The target is a HeH/LEM domain-containing protein.

Target sequence: MTNVTNNYNRNLGLPNGVVIASGESADVAGWDKLSKHKVVAKWLESGVLSTGKSSKKDEPEVVANVQITEQQPDEDAQKEELIAQLAELGVKADKRSSVEKLQEKLDEALAN

Starting antibody Fv, with VH and VL each numbered sequentially: VH: QVQLVQSGAEVKKPGASVKVSCKASGYDFTDFNINWVRQAPGQGLEWMGLINPFLDETNYAQKLQGRVTMTTDTSTSTAYMELRSLRSDDTAVYYCARFNLTQTLDYWGQGTLVTVSS VL: DIQMTQSPSSLSASVGDRVTITCKASQNNLGFVGWYQQKPGKAPKRLIYSNDILQSGVPSRFSGSGSGTEFTLTISNLQPEDFATYYCQQNYGLRPTFGQGTKLEIK

A model of the two together, with the target as the first chain:
Amino acid sequence: MTNVTNNYNRNLGLPNGVVIASGESADVAGWDKLSKHKVVAKWLESGVLSTGKSSKKDEPEVVANVQITEQQPDEDAQKEELIAQLAELGVKADKRSSVEKLQEKLDEALAN
Amino acid sequence: QVQLVQSGAEVKKPGASVKVSCKASGYDFTDFNINWVRQAPGQGLEWMGLINPFLDETNYAQKLQGRVTMTTDTSTSTAYMELRSLRSDDTAVYYCARFNLTQTLDYWGQGTLVTVSS
Amino acid sequence: DIQMTQSPSSLSASVGDRVTITCKASQNNLGFVGWYQQKPGKAPKRLIYSNDILQSGVPSRFSGSGSGTEFTLTISNLQPEDFATYYCQQNYGLRPTFGQGTKLEIK
């Protein structure tokens, strides 16, 4: 069992069907394998999820504002797709922009 | 990019079995599960089950437990659904669809018509 | 399993109208509702995930809302291409269930 904390402002589902509510922690079986799932690894890397040996020195309040891409395989692939869609609309962009900024550019371009 | 391509239409007699394939491409096959959803003519969507190649686990709809087997071949990135002891009310279009951690089906195969008739 | 009761079963509206489709869950599904559009002879297409997040490439006239046990799909400024059947779906505990569907006909 590993204690896993959801630092995001939405409930999150793990590959095994366990749900961790926003701002809550749960003890998760088989975490060593689950943490190797590419989306879960991105959530750990970004601080959306954190694991359990933390002494709770500080609450990770700032993580509540982290934008999450729940659907895409990884951030680089999502950025490449957004940049390609923007290029079809004649809008220049690159991977230095965040996914959020790229999505904002696409939304603006589609809204005309 | 992401594609799910299913095997062709099948015509079967009652009591037979059918095995439908779903070949995935454009992503790491083991990172997502494959769901099977069927749709009888003029009817709604019915979830049949899923297979999770990341965890080597299956979940089947209670109604189909005992009649359905879902498997994968990771070397070919292909999922299979076998339905046994076919009845006429198993006539439907069978879809495979990919499951991401948003808990919803983002990519769907084109569908496979299975007709069960005497 | 969580049951999704979808209403109405069919709906007629004019181009330019605003329509709302409702799903009620038999219990709280913790925020994992999706909405799908299906046109005749085609596989379903995801419109909305996580209750209210618009799928990339879907027009902004589609929106989702709701929490707890009641969820809605709203289509504003209806267009001729919005003629389709719509399904809600929940997936608590990796056991998905779908609503019965709503057939939207455009006058």

All structures and effects on binding described here are computed predictions, and none is a laboratory measurement.

The first mutant, VH T102L, replaces a CDR-H3 threonine that has no consistent contact with the target. The modelled interaction is essentially unchanged, so the starting design stays. The leucine only grazes target Thr69, probably burying too little surface for its greater hydrophobicity to matter.

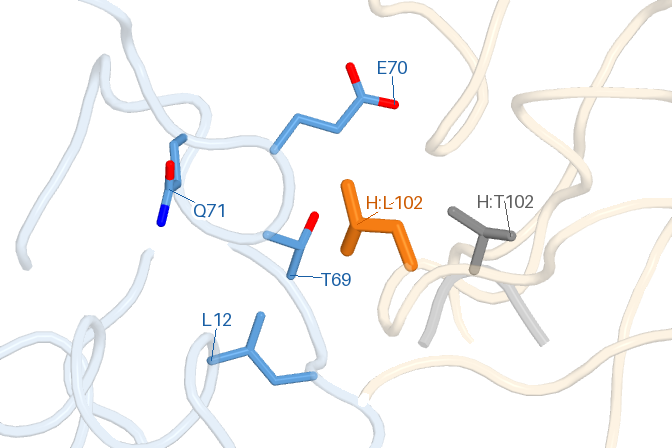
VH T102L near target Thr69, Glu70 and Gln71, with the old side chain in gray, the new one in orange and target residues in blue. These views use one predicted model apiece and draw its polar contacts as dashes; some don't hold up in repeat predictions, and the text doesn't count them.

VH F54D puts aspartate into CDR-H2, where VH Phe54 lies against target Lys33, Lys36 and His37 and makes a backbone hydrogen bond to Lys33. The result is a large predicted loss. The mutant cannot be placed reliably on the target, so its contacts are unknown. An acid might seem suited to lysine neighbors, but lysines also have long nonpolar stems, which a ring can probably cover far better than a short carboxylate.

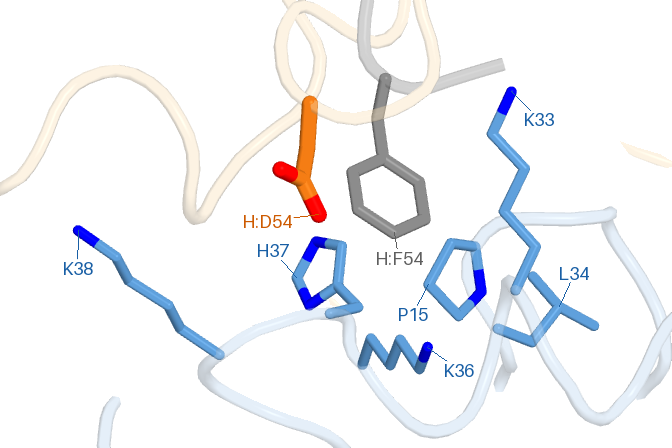
VH F54D with target Pro15, Lys33, Lys36 and His37.

In CDR-L3, VL L94T exchanges a leucine that rests on the target loop residues Asn16 and Gly17. This mutation is computed to be unfavorable. Threonine just brushes Gly17, and the antibody shifts, separating VH Leu55 from target Leu34 and bringing VH Asp106 near the similarly charged target Glu70. The longer leucine likely helps seat the antibody against the loop.

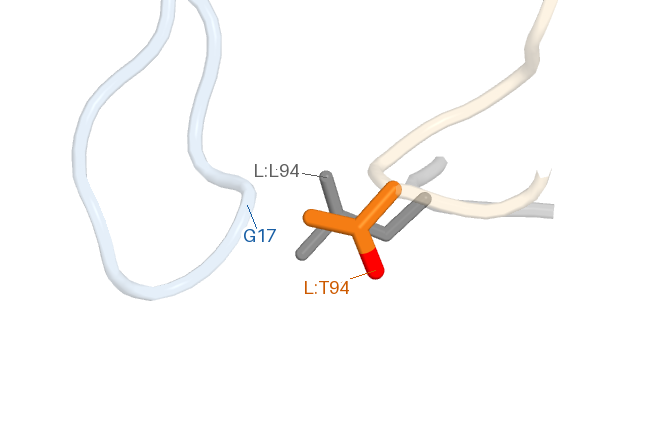
VL L94T beside target Gly17, with the earlier binder superimposed on the new pose.

VH L101I substitutes an isomer for the CDR-H3 leucine that contacts target Pro15, Val39 and Trp43. It scores about level with the starting design and is not kept. Isoleucine retains Val39 and Trp43 but trades Pro15 for target Ile68. In the adjusted pose, target Glu70 gains a hydrogen bond from VH Asn100 but also lies near VH Asp106, so gains and costs may cancel.

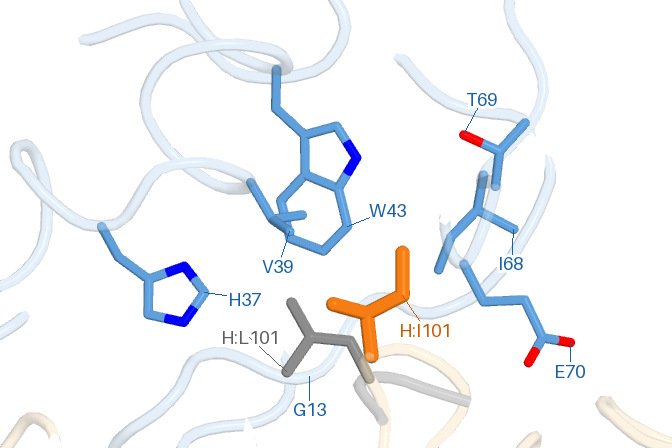
VH L101I among target Val39, Trp43, Ile68 and Glu70.

The double mutant VH F54G/L101F removes the ring beside target Lys33, Lys36 and His37 and enlarges the leucine facing target Pro15, Val39 and Trp43. It is predicted to destabilize the complex greatly. VH Phe101 keeps the leucine's partners and adds target His37, Val40 and Leu110, but VH Gly54 hardly reaches Lys33. As the antibody moves, VH Asp28 loses its salt bridge to target Lys38, and VH Asp31 its backbone hydrogen bond to His37. The missing ring, the added bulk or both could be responsible.

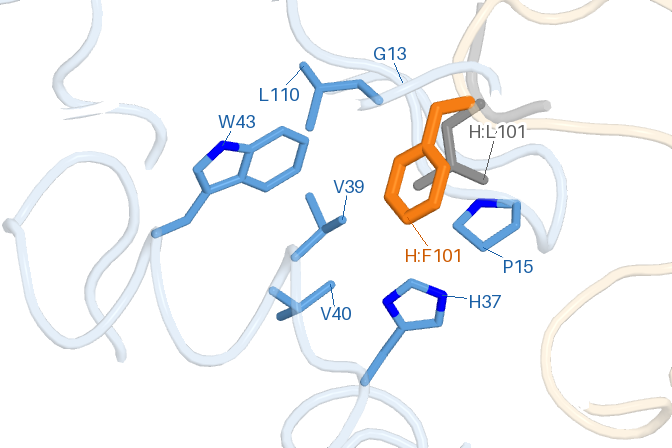
The VH L101F mutation with target Pro15, His37, Val39, Val40, Trp43 and Leu110.

VL Y49V shrinks a framework tyrosine that makes no lasting target contact. The modelled interaction gets weaker. Valine makes no such contact either, yet the pose changes and VH Phe54 loses its backbone hydrogen bond to target Lys33. The tyrosine may support the binding loops indirectly, although the contacts do not establish this.

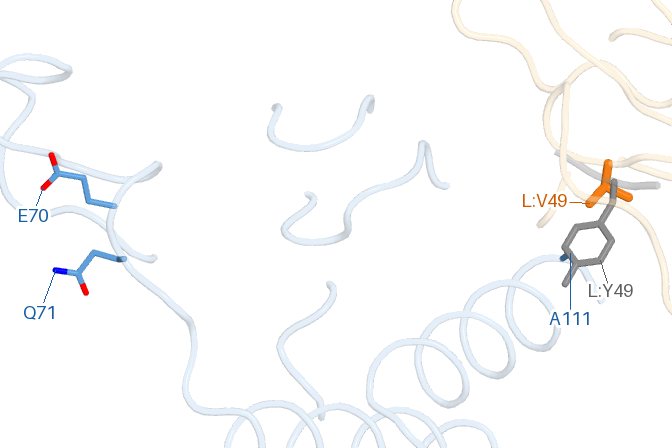
VL Y49V with target Glu70, Gln71 and Ala111.

VL Y92R introduces a positive charge at a CDR-L3 position that does not engage the target in the starting design. Neither a gain nor a loss is predicted. Arginine finds no steady partner, which probably explains the indifference. Elsewhere, a shift brings VH Thr102 against target Thr69 and VH Asp106 close to target Glu70.

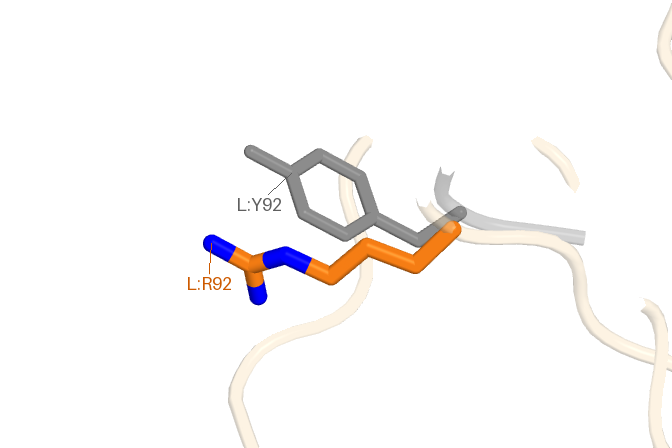
VL Y92R, with the earlier binder superimposed on the new pose and no target residue near enough to draw.

VH N100F places an aromatic ring in CDR-H3, where VH Asn100 has no regular target partner. The mutation is computed to be roughly neutral. Phenylalanine reaches Val39 on a target helix as the antibody repositions, but this nonpolar contact apparently brings no net benefit.

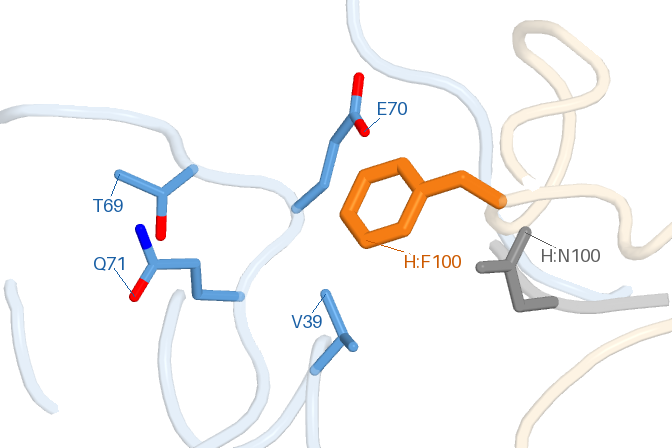
VH N100F near target Val39, Thr69 and Glu70.

VH N100Y replaces the same unengaged asparagine with tyrosine. Predicted binding stays about where it was. The ring meets target Val39, Thr69 and Glu70, and the residue hydrogen bonds to the Thr69 backbone. However, the accompanying shift breaks the salt bridge between VH Asp31 and target Lys38, which may offset the additions.

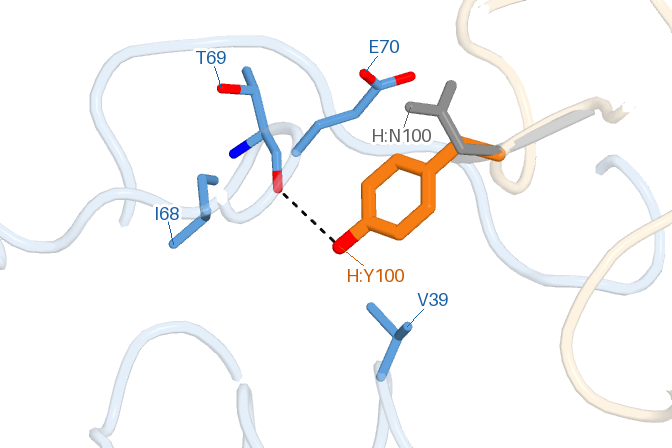
VH N100Y with target Val39, Thr69 and Glu70, the earlier binder overlaid on the new pose.

VH N100L changes that asparagine to a nonpolar residue of similar size. This mutant scores above the starting design and becomes the best design so far. Leucine settles against target Val39, while the pose adjusts so that VH Phe54 meets target Pro15 and VH Thr102 meets target Gly13. Since both aromatic replacements also reach Val39, that contact alone cannot explain the predicted gain. The smaller leucine probably makes it while allowing a better fit nearby.

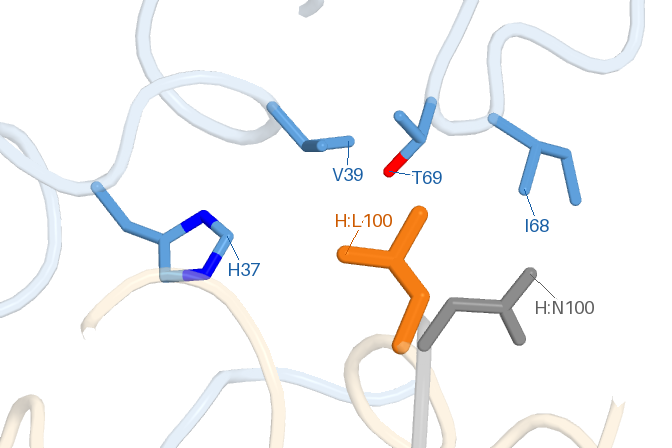
VH N100L with target His37, Val39 and Ile68, the earlier binder overlaid on the new pose.

With VH N100L carried forward, VH F54S/L55F alters adjacent CDR-H2 residues. VH Phe54 touches target Pro15, Lys33, Lys36 and His37, and VH Leu55 touches target Pro15, Asn16, Lys33 and Leu34. The modelled interaction becomes much weaker. The antibody adopts a different pose in which serine has no stable contact and the new phenylalanine reaches only Lys33. A ring moved one position along apparently cannot replace the original pair's packing.

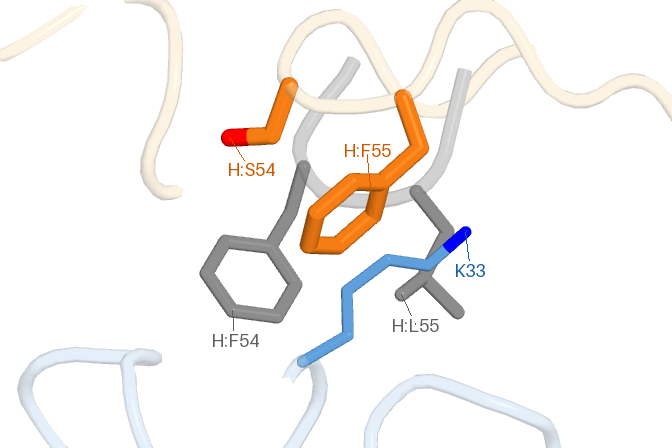
VH F54S/L55F beside target Lys33, with the earlier binder superimposed on the new pose.

VH F54Y/L101I adds a hydroxyl to that same phenylalanine and rebranches VH Leu101, which now contacts target Pro15, His37, Val39 and Trp43. The pair scores below the best design so far. In a different binding pose, tyrosine hydrogen bonds to the backbones of target Lys33 and His37, while isoleucine keeps Val39 and Trp43 and adds target Gly13, Ile68 and Glu70. Neither retains Pro15, suggesting that the new interactions do not compensate for the original fit.

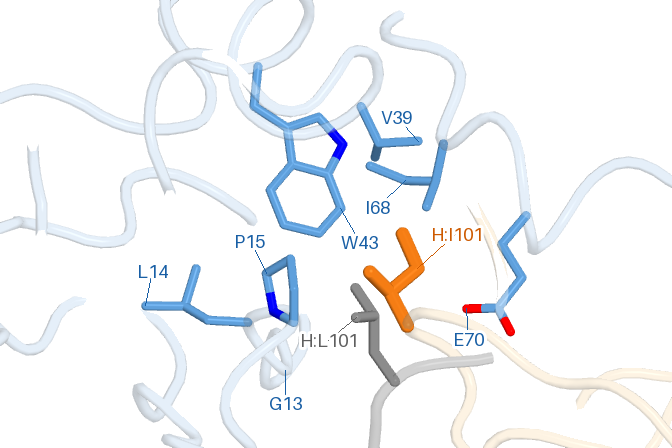
The VH L101I mutation with target Gly13, Pro15, Val39, Trp43, Ile68 and Glu70.

In VH F54N/T102S, asparagine replaces the ring spanning target Pro15, Lys33, Lys36 and His37, and serine replaces the threonine on target Gly13. The combination is computed to be strongly unfavorable. No dependable pose emerges from which to read contacts. Loss of the ring is the likelier cause, given the other mutants lacking it, but the serine's effect is not isolated.

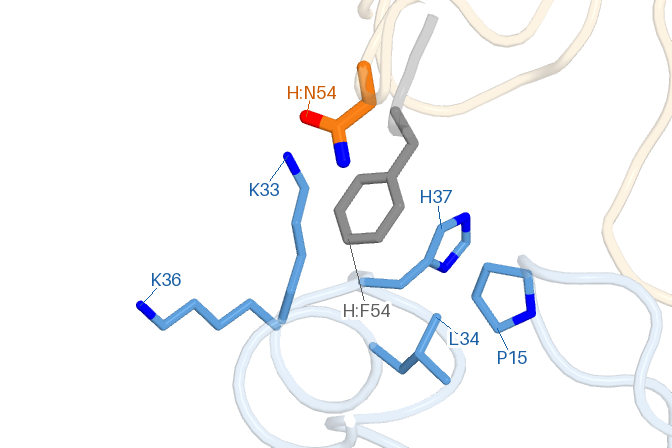
The VH F54N mutation overlaid on the earlier design's pose, with target Pro15, Lys33, Lys36 and His37.

VH F32Y/VL L30Y puts a tyrosine into the first CDR of each chain. VH Phe32 has no persistent target contact, and VL Leu30 now only skims target Asn11. The pair is predicted to stabilize the complex, and both mutations join VH N100L in the best design so far. With a shift in pose, VL Tyr30 lies against target Asn11 and Val19 and makes a backbone hydrogen bond to Asn11, while VH Tyr32 just grazes target Glu70. The broad VL ring may restore contacts that leucine made in the starting design, though neither mutation can be credited alone.

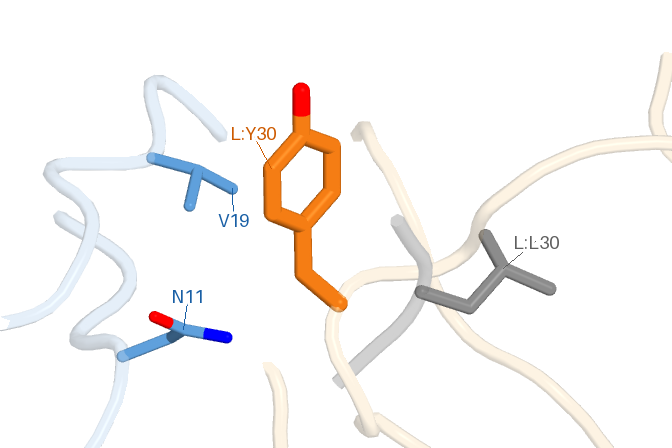
The VL L30Y mutation with target Asn11 and Val19.

VL Y92R is made again in this new background, where VL Tyr92 touches Val19 on a target strand. The mutant scores on a par with the best design so far and is set aside. Arginine gives up that contact, while a shift brings VL Phe32 onto target Gly13. The tyrosine's contribution therefore seems small or easily replaced.

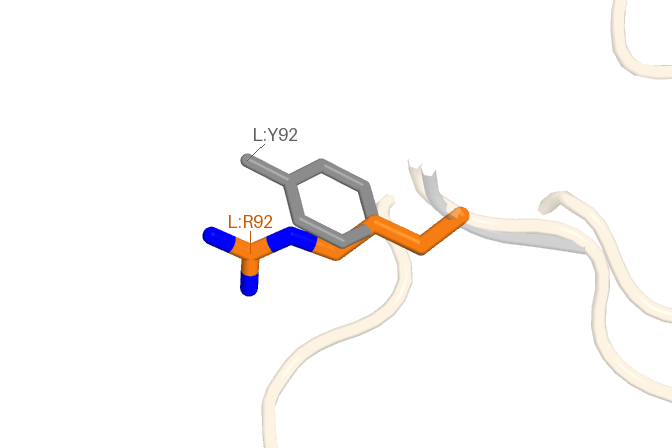
VL Y92R, with the preceding binder overlaid on the new pose and no target residue within drawing range.

VH L101P/Q103T changes the leucine lying against target Pro15, His37, Val39 and Trp43, together with a CDR-H3 glutamine that scarcely reaches target Ile68. A predicted loss follows. Proline contacts only target Gly13, and threonine meets target Thr69. The antibody shifts, and VH Phe54, VH Leu100 and VH Thr102 lose target Pro15, Val39 and Gly13, respectively. Proline's short reach and constrained backbone probably disturb the loop's fit.

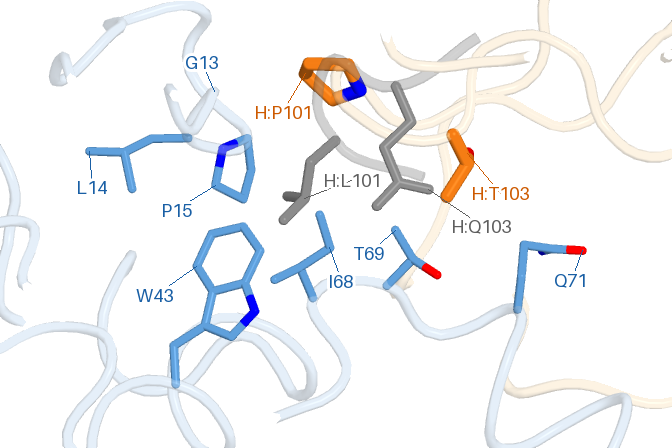
VH L101P/Q103T with target Gly13, Pro15, Trp43, Ile68 and Thr69.

VH T102L/VL V33L enlarges both the threonine on target Gly13 and a CDR-L1 valine with no steady target partner. The predicted stability of the complex is about the same, and neither mutation is kept. VH Leu102 touches target Gly13 and Gly17, while VL Leu33 remains unengaged. VL Phe32 gains Gly13, but VL Tyr30 loses its packing against target Asn11, so contacts seem merely redistributed.

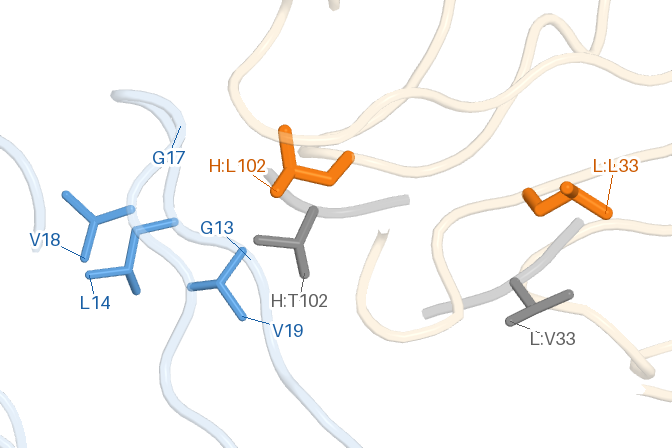
VH T102L/VL V33L with target Gly13, Leu14, Gly17 and Val19.

VH L101P, on its own, replaces the leucine that contacts target Pro15, His37, Val39 and Trp43. It scores far below the best design so far. Proline again reaches only target Gly13. Although VH Leu100 picks up His37, VH Phe54 loses Pro15 and VH Thr102 loses Gly13. Proline alone thus suffices for a large predicted loss, probably because it leaves the hydrophobic patch uncovered and reshapes CDR-H3.

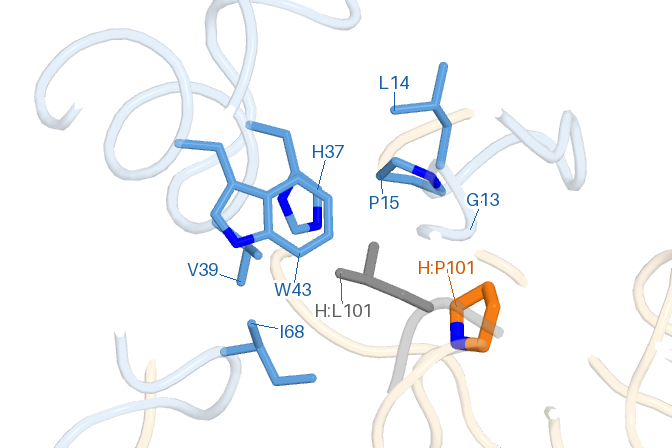
VH L101P with target Gly13, Pro15, His37, Val39 and Trp43.

The best design overall carries VH F32Y/N100L and VL L30Y. It scores far above the starting design, and its interface is predicted with confidence.

Final sequence: VH: QVQLVQSGAEVKKPGASVKVSCKASGYDFTDYNINWVRQAPGQGLEWMGLINPFLDETNYAQKLQGRVTMTTDTSTSTAYMELRSLRSDDTAVYYCARFLLTQTLDYWGQGTLVTVSS VL: DIQMTQSPSSLSASVGDRVTITCKASQNNYGFVGWYQQKPGKAPKRLIYSNDILQSGVPSRFSGSGSGTEFTLTISNLQPEDFATYYCQQNYGLRPTFGQGTKLEIK

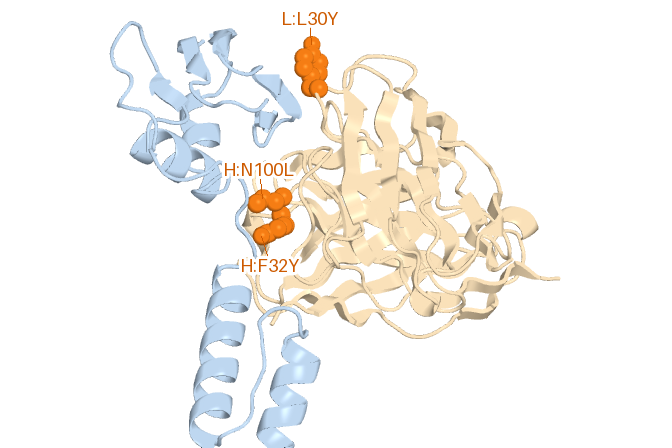
The whole final complex, with the target in pale blue, the binder in pale orange and the side chains that differ from the start as orange spheres.

The predictions favor a binder that covers the target's nonpolar surface around Pro15, Val39 and Trp43 while holding the helical stretch near Lys33. At VH position 54 they favor phenylalanine, supported by VH Leu55. At VH position 101 they favor an aliphatic side chain that reaches Val39 and Trp43, with leucine retained and isoleucine comparable in the starting background. At VH position 100, leucine is preferred to asparagine, whereas phenylalanine and tyrosine bring no clear gain.

Around this core, the favored design pairs acids with target bases: VH Asp28 and VH Asp31 with Lys38, and VL Asp52 with Arg10. The aromatic VL Tyr30 and VL Phe32 cover target Asn11 and Val19, although the predicted benefit of VL Tyr30 is seen only together with VH Tyr32. VL Leu94 rests on target Asn16 and Gly17.

The predictions argue against small or charged replacements for VH Phe54, proline at VH position 101, threonine at VL position 94 and valine in place of the framework VL Tyr49. Added contacts are often neutral in these models, and appear most useful when the existing packing and salt bridges are preserved.